Editing a nanobody against a RelE/StbE family toxin

The target is a RelE/StbE family addiction module toxin from the Parcubacteria group.

Target sequence: MYRIVYTRKFLKDFKKCSKSGISFREKLNEVIELLGSGSTLPEKYKDHKLNGEWEGYRECHILFDLLLVYKYCDKNVELVTLDTHDALF

Starting nanobody, numbered sequentially along the chain: DVQLQESGGGLVQAGGSLRLSCAASGSTISKYNAGWWRQAPGKEREFVARIRTSGSIRLADSVKGRFTISIDSAENTLALQMNRLKPEDTAVYYCFAVSYPLYWGQGTQVTVSS

A model of the two together, with the target as the first chain:
Amino acid sequence: MYRIVYTRKFLKDFKKCSKSGISFREKLNEVIELLGSGSTLPEKYKDHKLNGEWEGYRECHILFDLLLVYKYCDKNVELVTLDTHDALF
Amino acid sequence: DVQLQESGGGLVQAGGSLRLSCAASGSTISKYNAGWWRQAPGKEREFVARIRTSGSIRLADSVKGRFTISIDSAENTLALQMNRLKPEDTAVYYCFAVSYPLYWGQGTQVTVSS
């Protein structure tokens, strides 16, 4: 199993994304479970590699317009940020 | 923080039953999506079962009708009842709990002999 690293940036973004959204929490929890297990994410999360300044990172869709940026590194999965597509790119 | 301790693994004959337990400390297990993943030697990890904070349950197709997942609120434990065990159920079983952050147990070995 992978250890999840919750970066300071991710923690700040998580607080901003509102903790009251049931759909957000359930989808984030499922993605975190899957990343921790090392499993491939289901197609609905549109998981893929990033390019350019984000080379070596991956992103997936937690909500329609909310992306999780993350990276596998050795035995860890680093959660880097949560933000909208426009804010990230 | 939550600590998870698995127990109940062991060696069992095909067709037999085992009950795995995952004792939680540091928080109430029902506040988390909780469940089990397993890994057999030389294979990728496999989802087994999950119970959500809503109480809704999902089982992997491979264990449907044979495995039952439940929470004992009084003991603060997650349980996996495994019936009609098959050799392909042989694996290390890991319990997890997630509601940001994710916690894993250490794993318990289940070996099913033919």
């Amino acid at each position: 199993m992978y250890r999840i690293v919750y970066t300071r940036k991710f923690l700040k973004d998580f607080k901003k994304c509102s903790k009251s959204g049931i759909s957000f929490r359930e989808k984030l929890n499922e993605v975190i479970e899957l990343l921790g297990s090392g499993s491939t994410l289901p197609e609905k999360y549109k998981d893929h590699k990033l390019n350019g300044e984000w080379e070596g990172y991956r992103e997936c869709h937690i909500l329609f317009d909310l992306l999780l940026v993350y990276k596998y590194c050795d035995k860890n999965v680093e959660l880097v940020t949560l933000d909208t597509h426009d804010a990230l790119f | 923080d939550v600590q998870l301790q698995e127990s109940g693994g062991g060696l069992v004959q095909a067709g037999g039953s085992l009950r795995l337990s995952c004792a939680a400390s540091g928080s109430t297990i029902s506040k988390y999506n909780a469940g089990w993943w397993r890994q057999a030697p030389g294979k990728e990890r496999e989802f087994v079962a999950r119970i959500r904070t809503s109480g809704s349950i999902r089982l992997a197709d491979s264990v449907k009708g044979r495995f039952t997942i439940s929470i004992d609120s009084a003991e603060n434990t997650l349980a996996l009842q495994m019936n009609r065990l098959k050799p392909e159920d042989t694996a290390v079983y890991y319990c997890f709990a997630v509601s940001y952050p994710l916690y894993w147990g250490q794993g318990t070995q289940v070996t099913v002999s033919s």

None of these binders has been made or tested, so every structure and effect on binding is a prediction.

What happens with R50Y and S99L, when the binder's Arg50 in CDR2 forms a salt bridge with target Glu33 and its Ser99 in CDR3 only grazes target Arg25 and Asn29? The pair comes out behind the starting design in the prediction and is dropped. The model cannot place this variant reliably, and neither edit can be blamed alone.

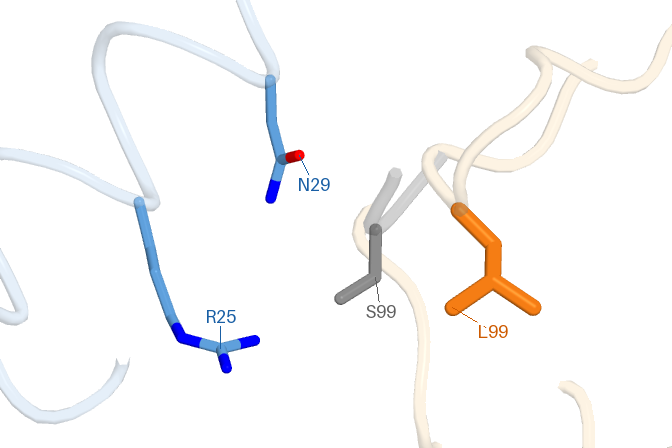
S99L is overlaid on the earlier pose near target Arg25 and Asn29, with the old side chain gray, the new one orange and target residues blue. Throughout, dashed lines are the polar contacts of just the one model drawn; some don't hold up in repeat predictions, and the text doesn't count them.

How does R50V fare, giving up the same salt bridge for a small hydrophobic side chain? Computed binding goes up, making this the best design so far. Val50 rests against target Glu33 and the nanobody shifts. Binder Asn33 takes over from Trp37 in hydrogen bonding to that glutamate, and binder Phe47 reaches target Ser37. The gain may owe more to this new seating than to valine's own contact.

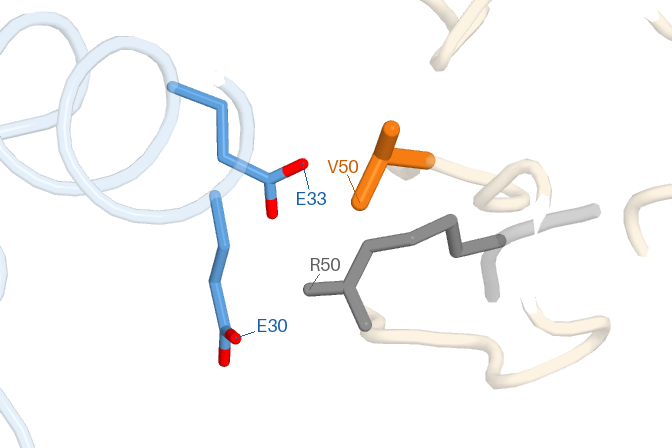
R50V is shown beside target Glu30 and Glu33.

What about R52Y with Y100V, where the binder's Arg52 in CDR2 now pairs with target Glu30 and Glu33, and its Tyr100 in CDR3 hydrogen bonds to target Asn29 amid Tyr6, Phe10, Phe14, Leu28 and Ile32? By the model, this variant is far less likely to bind. It has no dependable pose. Removing charge pairing and hydrophobic bulk together may be too much, though their separate costs are unknown.

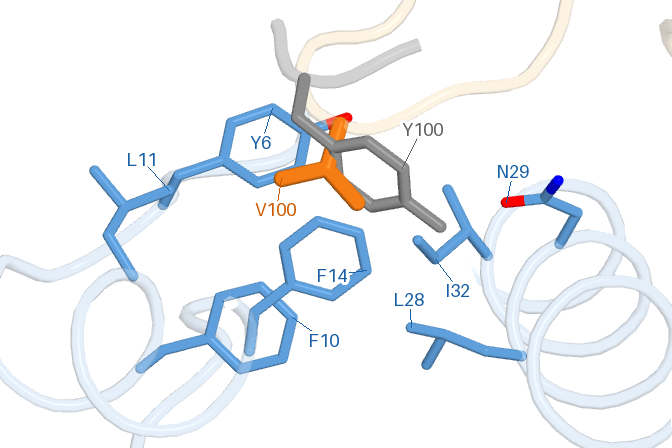
Y100V is shown among target Tyr6, Phe10, Phe14, Leu28, Asn29 and Ile32.

What follows from K31N, V50R, S99N and Y100L, when the binder's Lys31 in CDR1 has no lasting contact, Val50 touches target Glu33, Ser99 makes a backbone hydrogen bond to target Tyr6, and Tyr100 occupies that aromatic patch? Computed binding rises sharply, and all four edits carry forward. The pose shifts again, with Arg50 and Trp37 regaining their bonds to target Glu33. Asn99 hydrogen bonds to target Arg25, while Leu100 lies against target Tyr6, Phe10, Phe14 and Ile32 and makes a backbone hydrogen bond to Asn29. Asn31 still has no steady partner. Leucine plausibly suits the oily patch, but this round isolates no single edit.

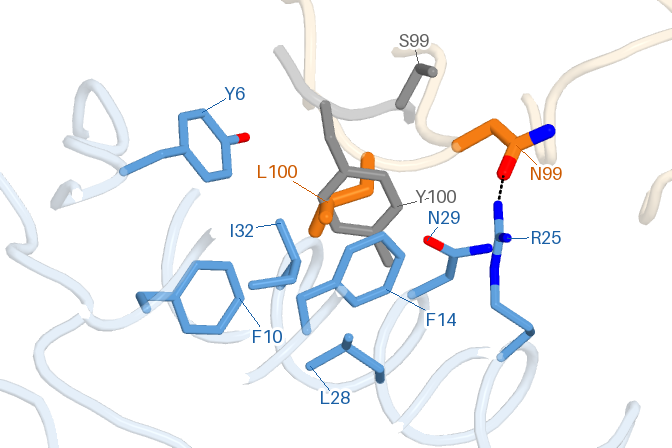
Y100L and S99N are shown with target Tyr6, Phe10, Phe14, Arg25 and Asn29.

How does CDR3 respond to F96P, V98I, N99D and L100Y, which alter its contacts with target Glu33, with Asn29 and Ile32, with Arg25, and with the aromatic patch, respectively? The variant falls far behind in the prediction, with no trustworthy pose to inspect. Proline could distort the strand leading into the loop, although any of the four edits might contribute.

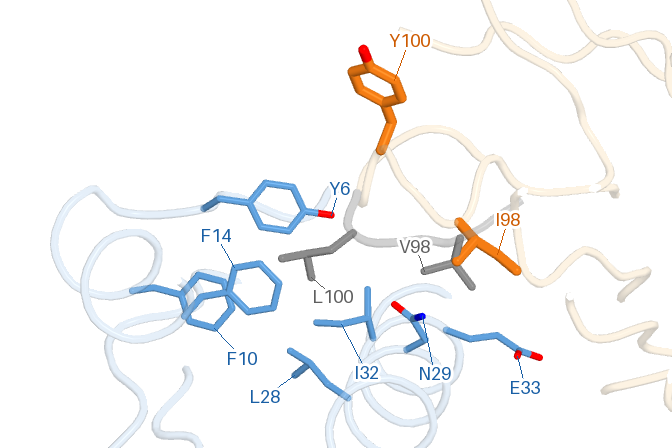
L100Y and V98I are overlaid on the earlier pose near target Tyr6, Phe14, Asn29 and Ile32.

What does N99T do alone, replacing the asparagine that hydrogen bonds to target Arg25? Computed binding drops steeply, so Asn99 stays. Thr99 still bonds to Arg25 and adds backbone hydrogen bonds to target Arg25 and Asn29. Nearby, Leu100 trades its contact with target Ile32 for a backbone bond to Tyr6, and binder Pro101 leaves Tyr6. Threonine's branching may reshape the loop, but the contacts do not explain so large a loss.

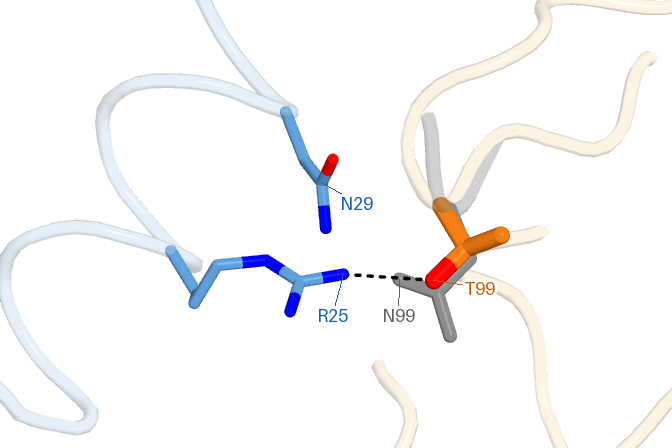
N99T is shown beside target Arg25 and Asn29.

And F96L, at the CDR3 phenylalanine that leans on target Glu33? The model finds this variant less likely to bind than the best design so far. Leu96 still touches Glu33, and binder residues 100 and 101 rearrange their contacts as in the previous round. A broad, flat ring may support this part of the interface better than leucine does.

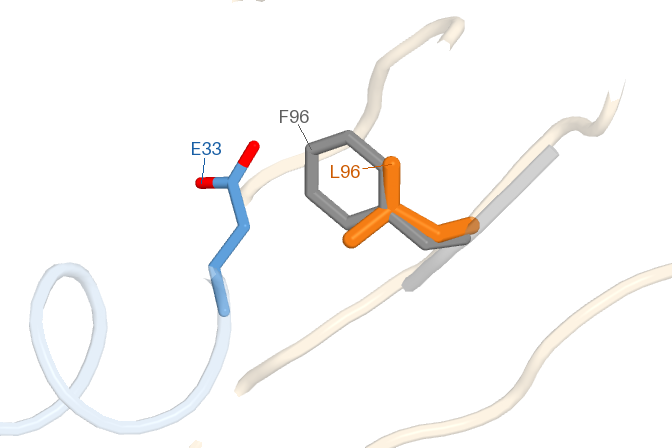
F96L is shown against target Glu33.

What comes of N33K, R50Y, F96L and L100I, when the binder's Asn33 in CDR1 hydrogen bonds to target Glu26, Arg50 and Phe96 meet target Glu33, and Leu100 sits in the aromatic patch? The combination comes out far behind in the prediction and yields no reliable pose. F96L is already unfavorable alone, but the shares of the other edits cannot be separated.

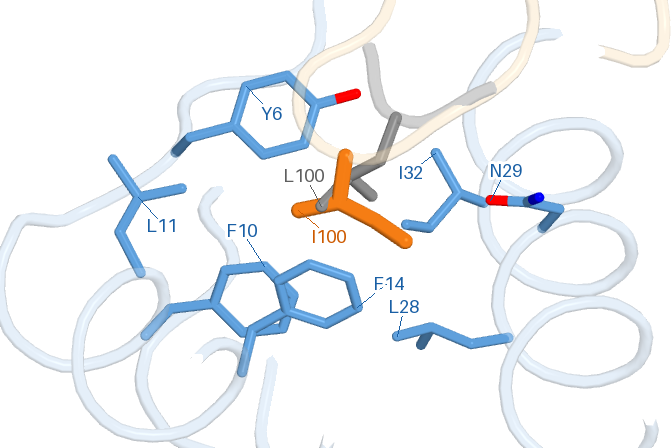
L100I is shown among target Tyr6, Phe10, Phe14 and Ile32.

What does R50Y do by itself, replacing the arginine paired with target Glu33? Computed binding goes down, and Arg50 is kept. Tyr50 hardly reaches the glutamate, and a new salt bridge from binder Arg58 to target Glu30 apparently does not compensate. Lost charge is unlikely to be the whole story, given the earlier gain with valine. Perhaps tyrosine gives up the salt bridge without allowing the reseating that a small residue permits.

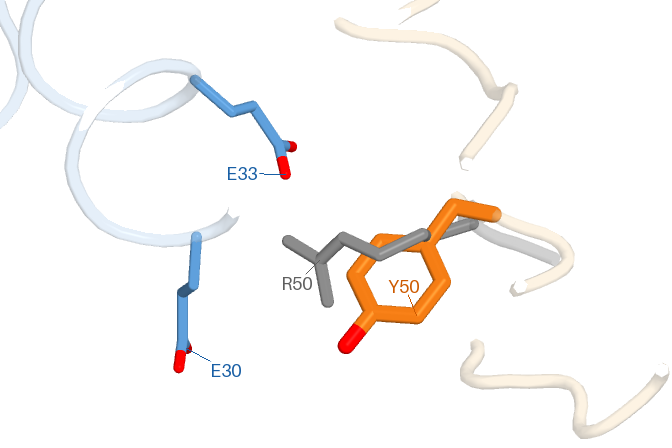
R50Y is shown beside target Glu30 and Glu33.

How does V98Q fare, putting a polar side chain where the binder's valine touches target Asn29 and Ile32? It comes out behind in the prediction. Gln98 gains a hydrogen bond to Asn29 but loses Ile32, and binder Arg52 loses its salt bridge to target Glu26. A compact hydrophobic contact seems to be worth more here than an added polar bond.

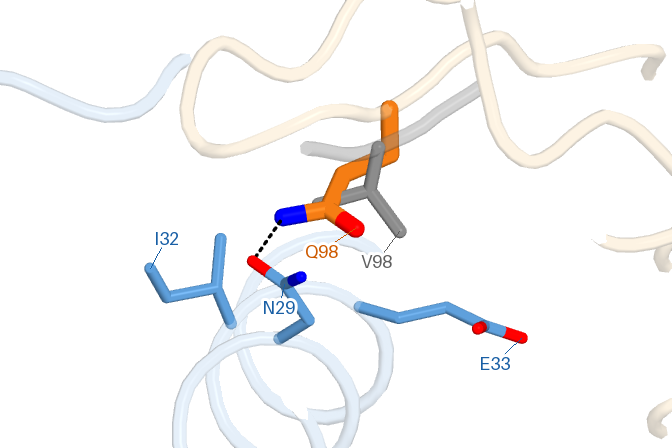
V98Q is shown with target Asn29, Ile32 and Glu33.

What about S30T and P101Y, where the binder's Ser30 in CDR1 has no steady partner and its Pro101 in CDR3 touches target Tyr6? The pair comes out far ahead in the prediction and becomes the best design so far. Tyr101 keeps the contact with Tyr6, Leu100 gains a backbone hydrogen bond to that residue while leaving target Ile32, and Arg50 now bridges both target Glu30 and Glu33. Since Thr30 makes no lasting contact, P101Y is the likelier cause, perhaps by freeing the backbone and supplying an aromatic face. Neither edit is tried alone, however.

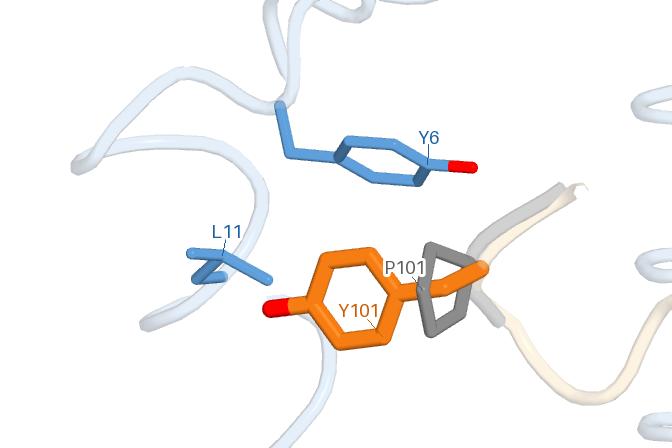
P101Y is shown beside target Tyr6 and Leu11.

What follows from R50K and L100V, with Arg50 bridging those two glutamates and Leu100 touching target Tyr6, Phe10 and Phe14? Computed binding stays about level, and the edits are not adopted. Lys50 keeps both salt bridges, suggesting that either positive side chain can serve. Val100 touches only Phe14 of the three rings but preserves the backbone hydrogen bonds to target Tyr6 and Asn29.

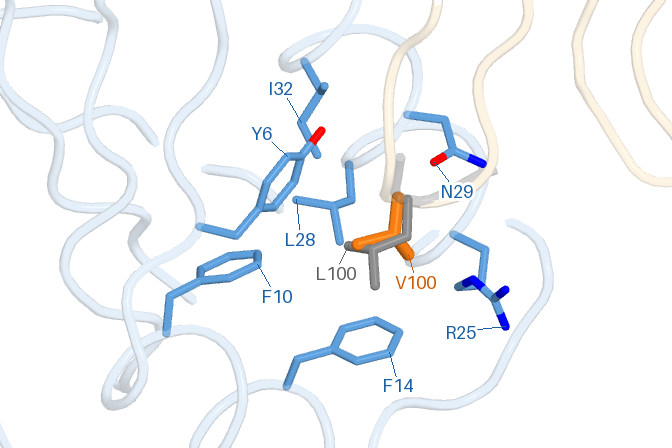
L100V is shown with target Tyr6, Phe10, Phe14 and Asn29.

How do R50F, V98H, L100I and Y101M fare together, changing the binder's contacts with the target's glutamate pair, with Asn29 and Ile32, with the aromatic patch, and with Tyr6, respectively? Binding becomes far less likely, by the model, and no pose is dependable. The loss echoes earlier results for an aromatic residue at 50 and a polar one at 98, without singling out either.

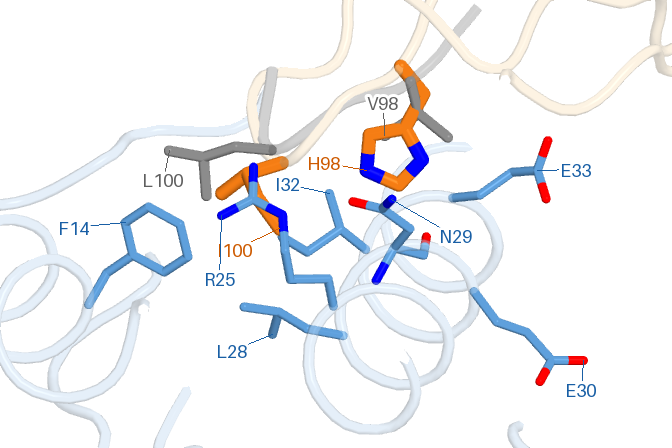
L100I and V98H are shown near target Phe14, Leu28, Asn29 and Ile32.

What if L100Y restores the original tyrosine where leucine touches target Tyr6, Phe10 and Phe14? Computed binding falls, so leucine stays. Tyr100 keeps the backbone bonds and the contact with Phe14, but lies against target Arg25, Leu28 and Asn29 in place of the other two rings. Binder Arg50 also loses target Glu30. The larger side chain seems to fit the patch less well in this pose.

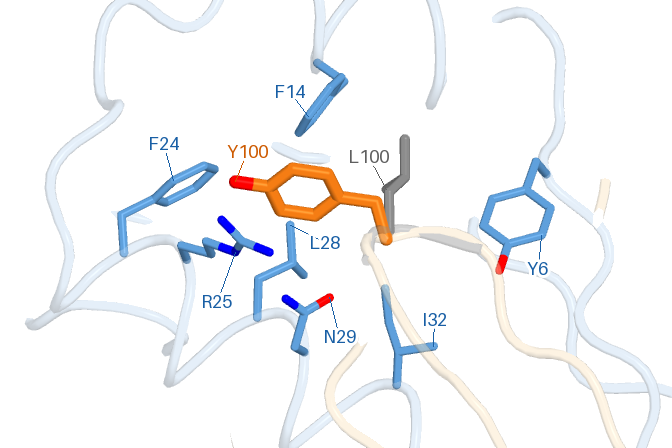
L100Y is shown among target Tyr6, Phe14, Arg25, Leu28 and Asn29.

And L100V alone, shortening the leucine that meets those same three rings? The prediction is about unchanged, and Leu100 remains. Valine again touches target Phe14 and holds both backbone bonds, while Arg50 loses its bridge to target Glu30. That bridge and leucine's extra reach both appear dispensable here.

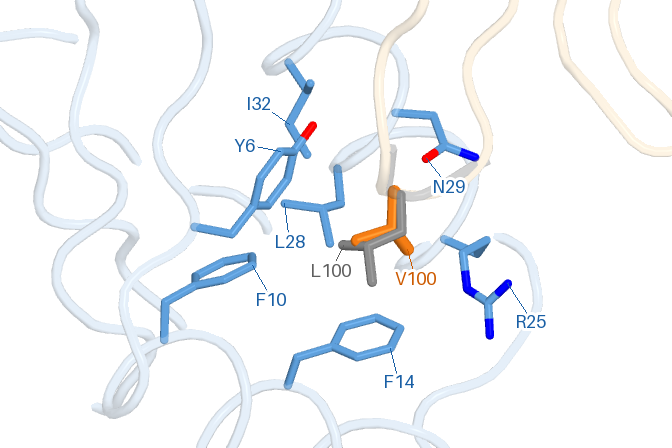
L100V is shown near target Tyr6, Phe10, Phe14 and Asn29.

What do V98L and L100R do, enlarging the valine against target Asn29 and Ile32 and replacing the leucine in the aromatic patch with arginine? They leave the variant far behind in the prediction, with no reliable placement. A charge among hydrophobic rings could be costly, as could crowding at 98, but the two effects cannot be told apart.

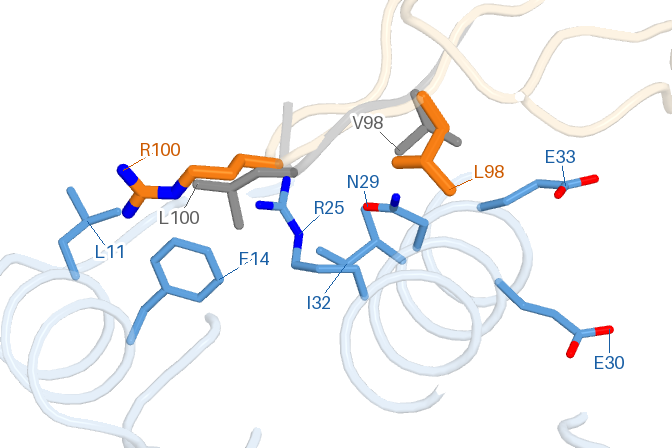
L100R and V98L are overlaid on the earlier pose near target Phe14, Arg25, Asn29 and Ile32.

The best design overall comes from the eleventh round. It differs from the start by S30T, K31N, S99N, Y100L and P101Y, comes out far ahead of it in the prediction, and has a confidently modelled interface.

Final sequence: DVQLQESGGGLVQAGGSLRLSCAASGSTITNYNAGWWRQAPGKEREFVARIRTSGSIRLADSVKGRFTISIDSAENTLALQMNRLKPEDTAVYYCFAVNLYLYWGQGTQVTVSS

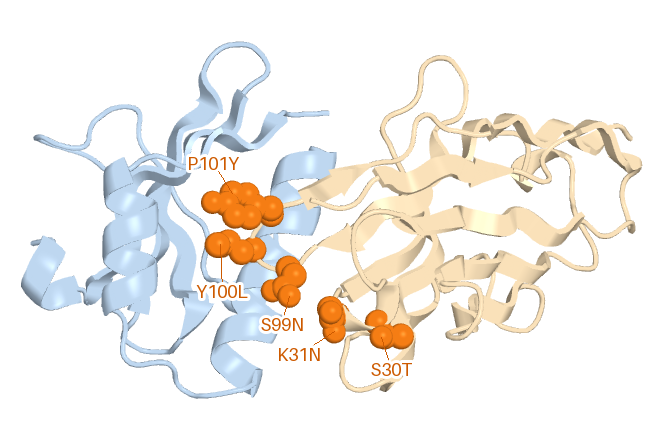
The final complex is shown with the target pale blue, the binder pale orange and the side chains that differ from the start as orange spheres.

What, then, does this target want from a binder? The predictions favor a CDR3 that lies between the target's Tyr6 strand and the helix carrying Arg25, Asn29 and Ile32, with backbone hydrogen bonds from binder positions 100 and 102 to Tyr6. In that loop they favor phenylalanine at 96, a compact valine at 98, asparagine at 99, and leucine or valine at 100. Tyrosine at 101 is favored too, though its evidence is shared with Thr30.

Along the target's acidic stretch, the favored design pairs arginine at binder position 50 with Glu30 and Glu33, where lysine also appears acceptable, and arginine at 52 with Glu26. Valine at 50 helps in an earlier design with a different pose. The binder's framework completes the modelled interface, with Trp37 against target Glu33, Leu34, Ser37 and Ser39, and Arg45 and Trp104 against target Met1, though no edit probes these positions.

The predictions argue against tyrosine at binder positions 50 and 100, leucine at 96, glutamine at 98 and especially threonine at 99. Proline at 96 and arginine at 100 are suspect, but appear only in combinations. Extra hydrogen bonds alone are a poor guide, since the variants that add them with Gln98 and Thr99 both lose computed binding.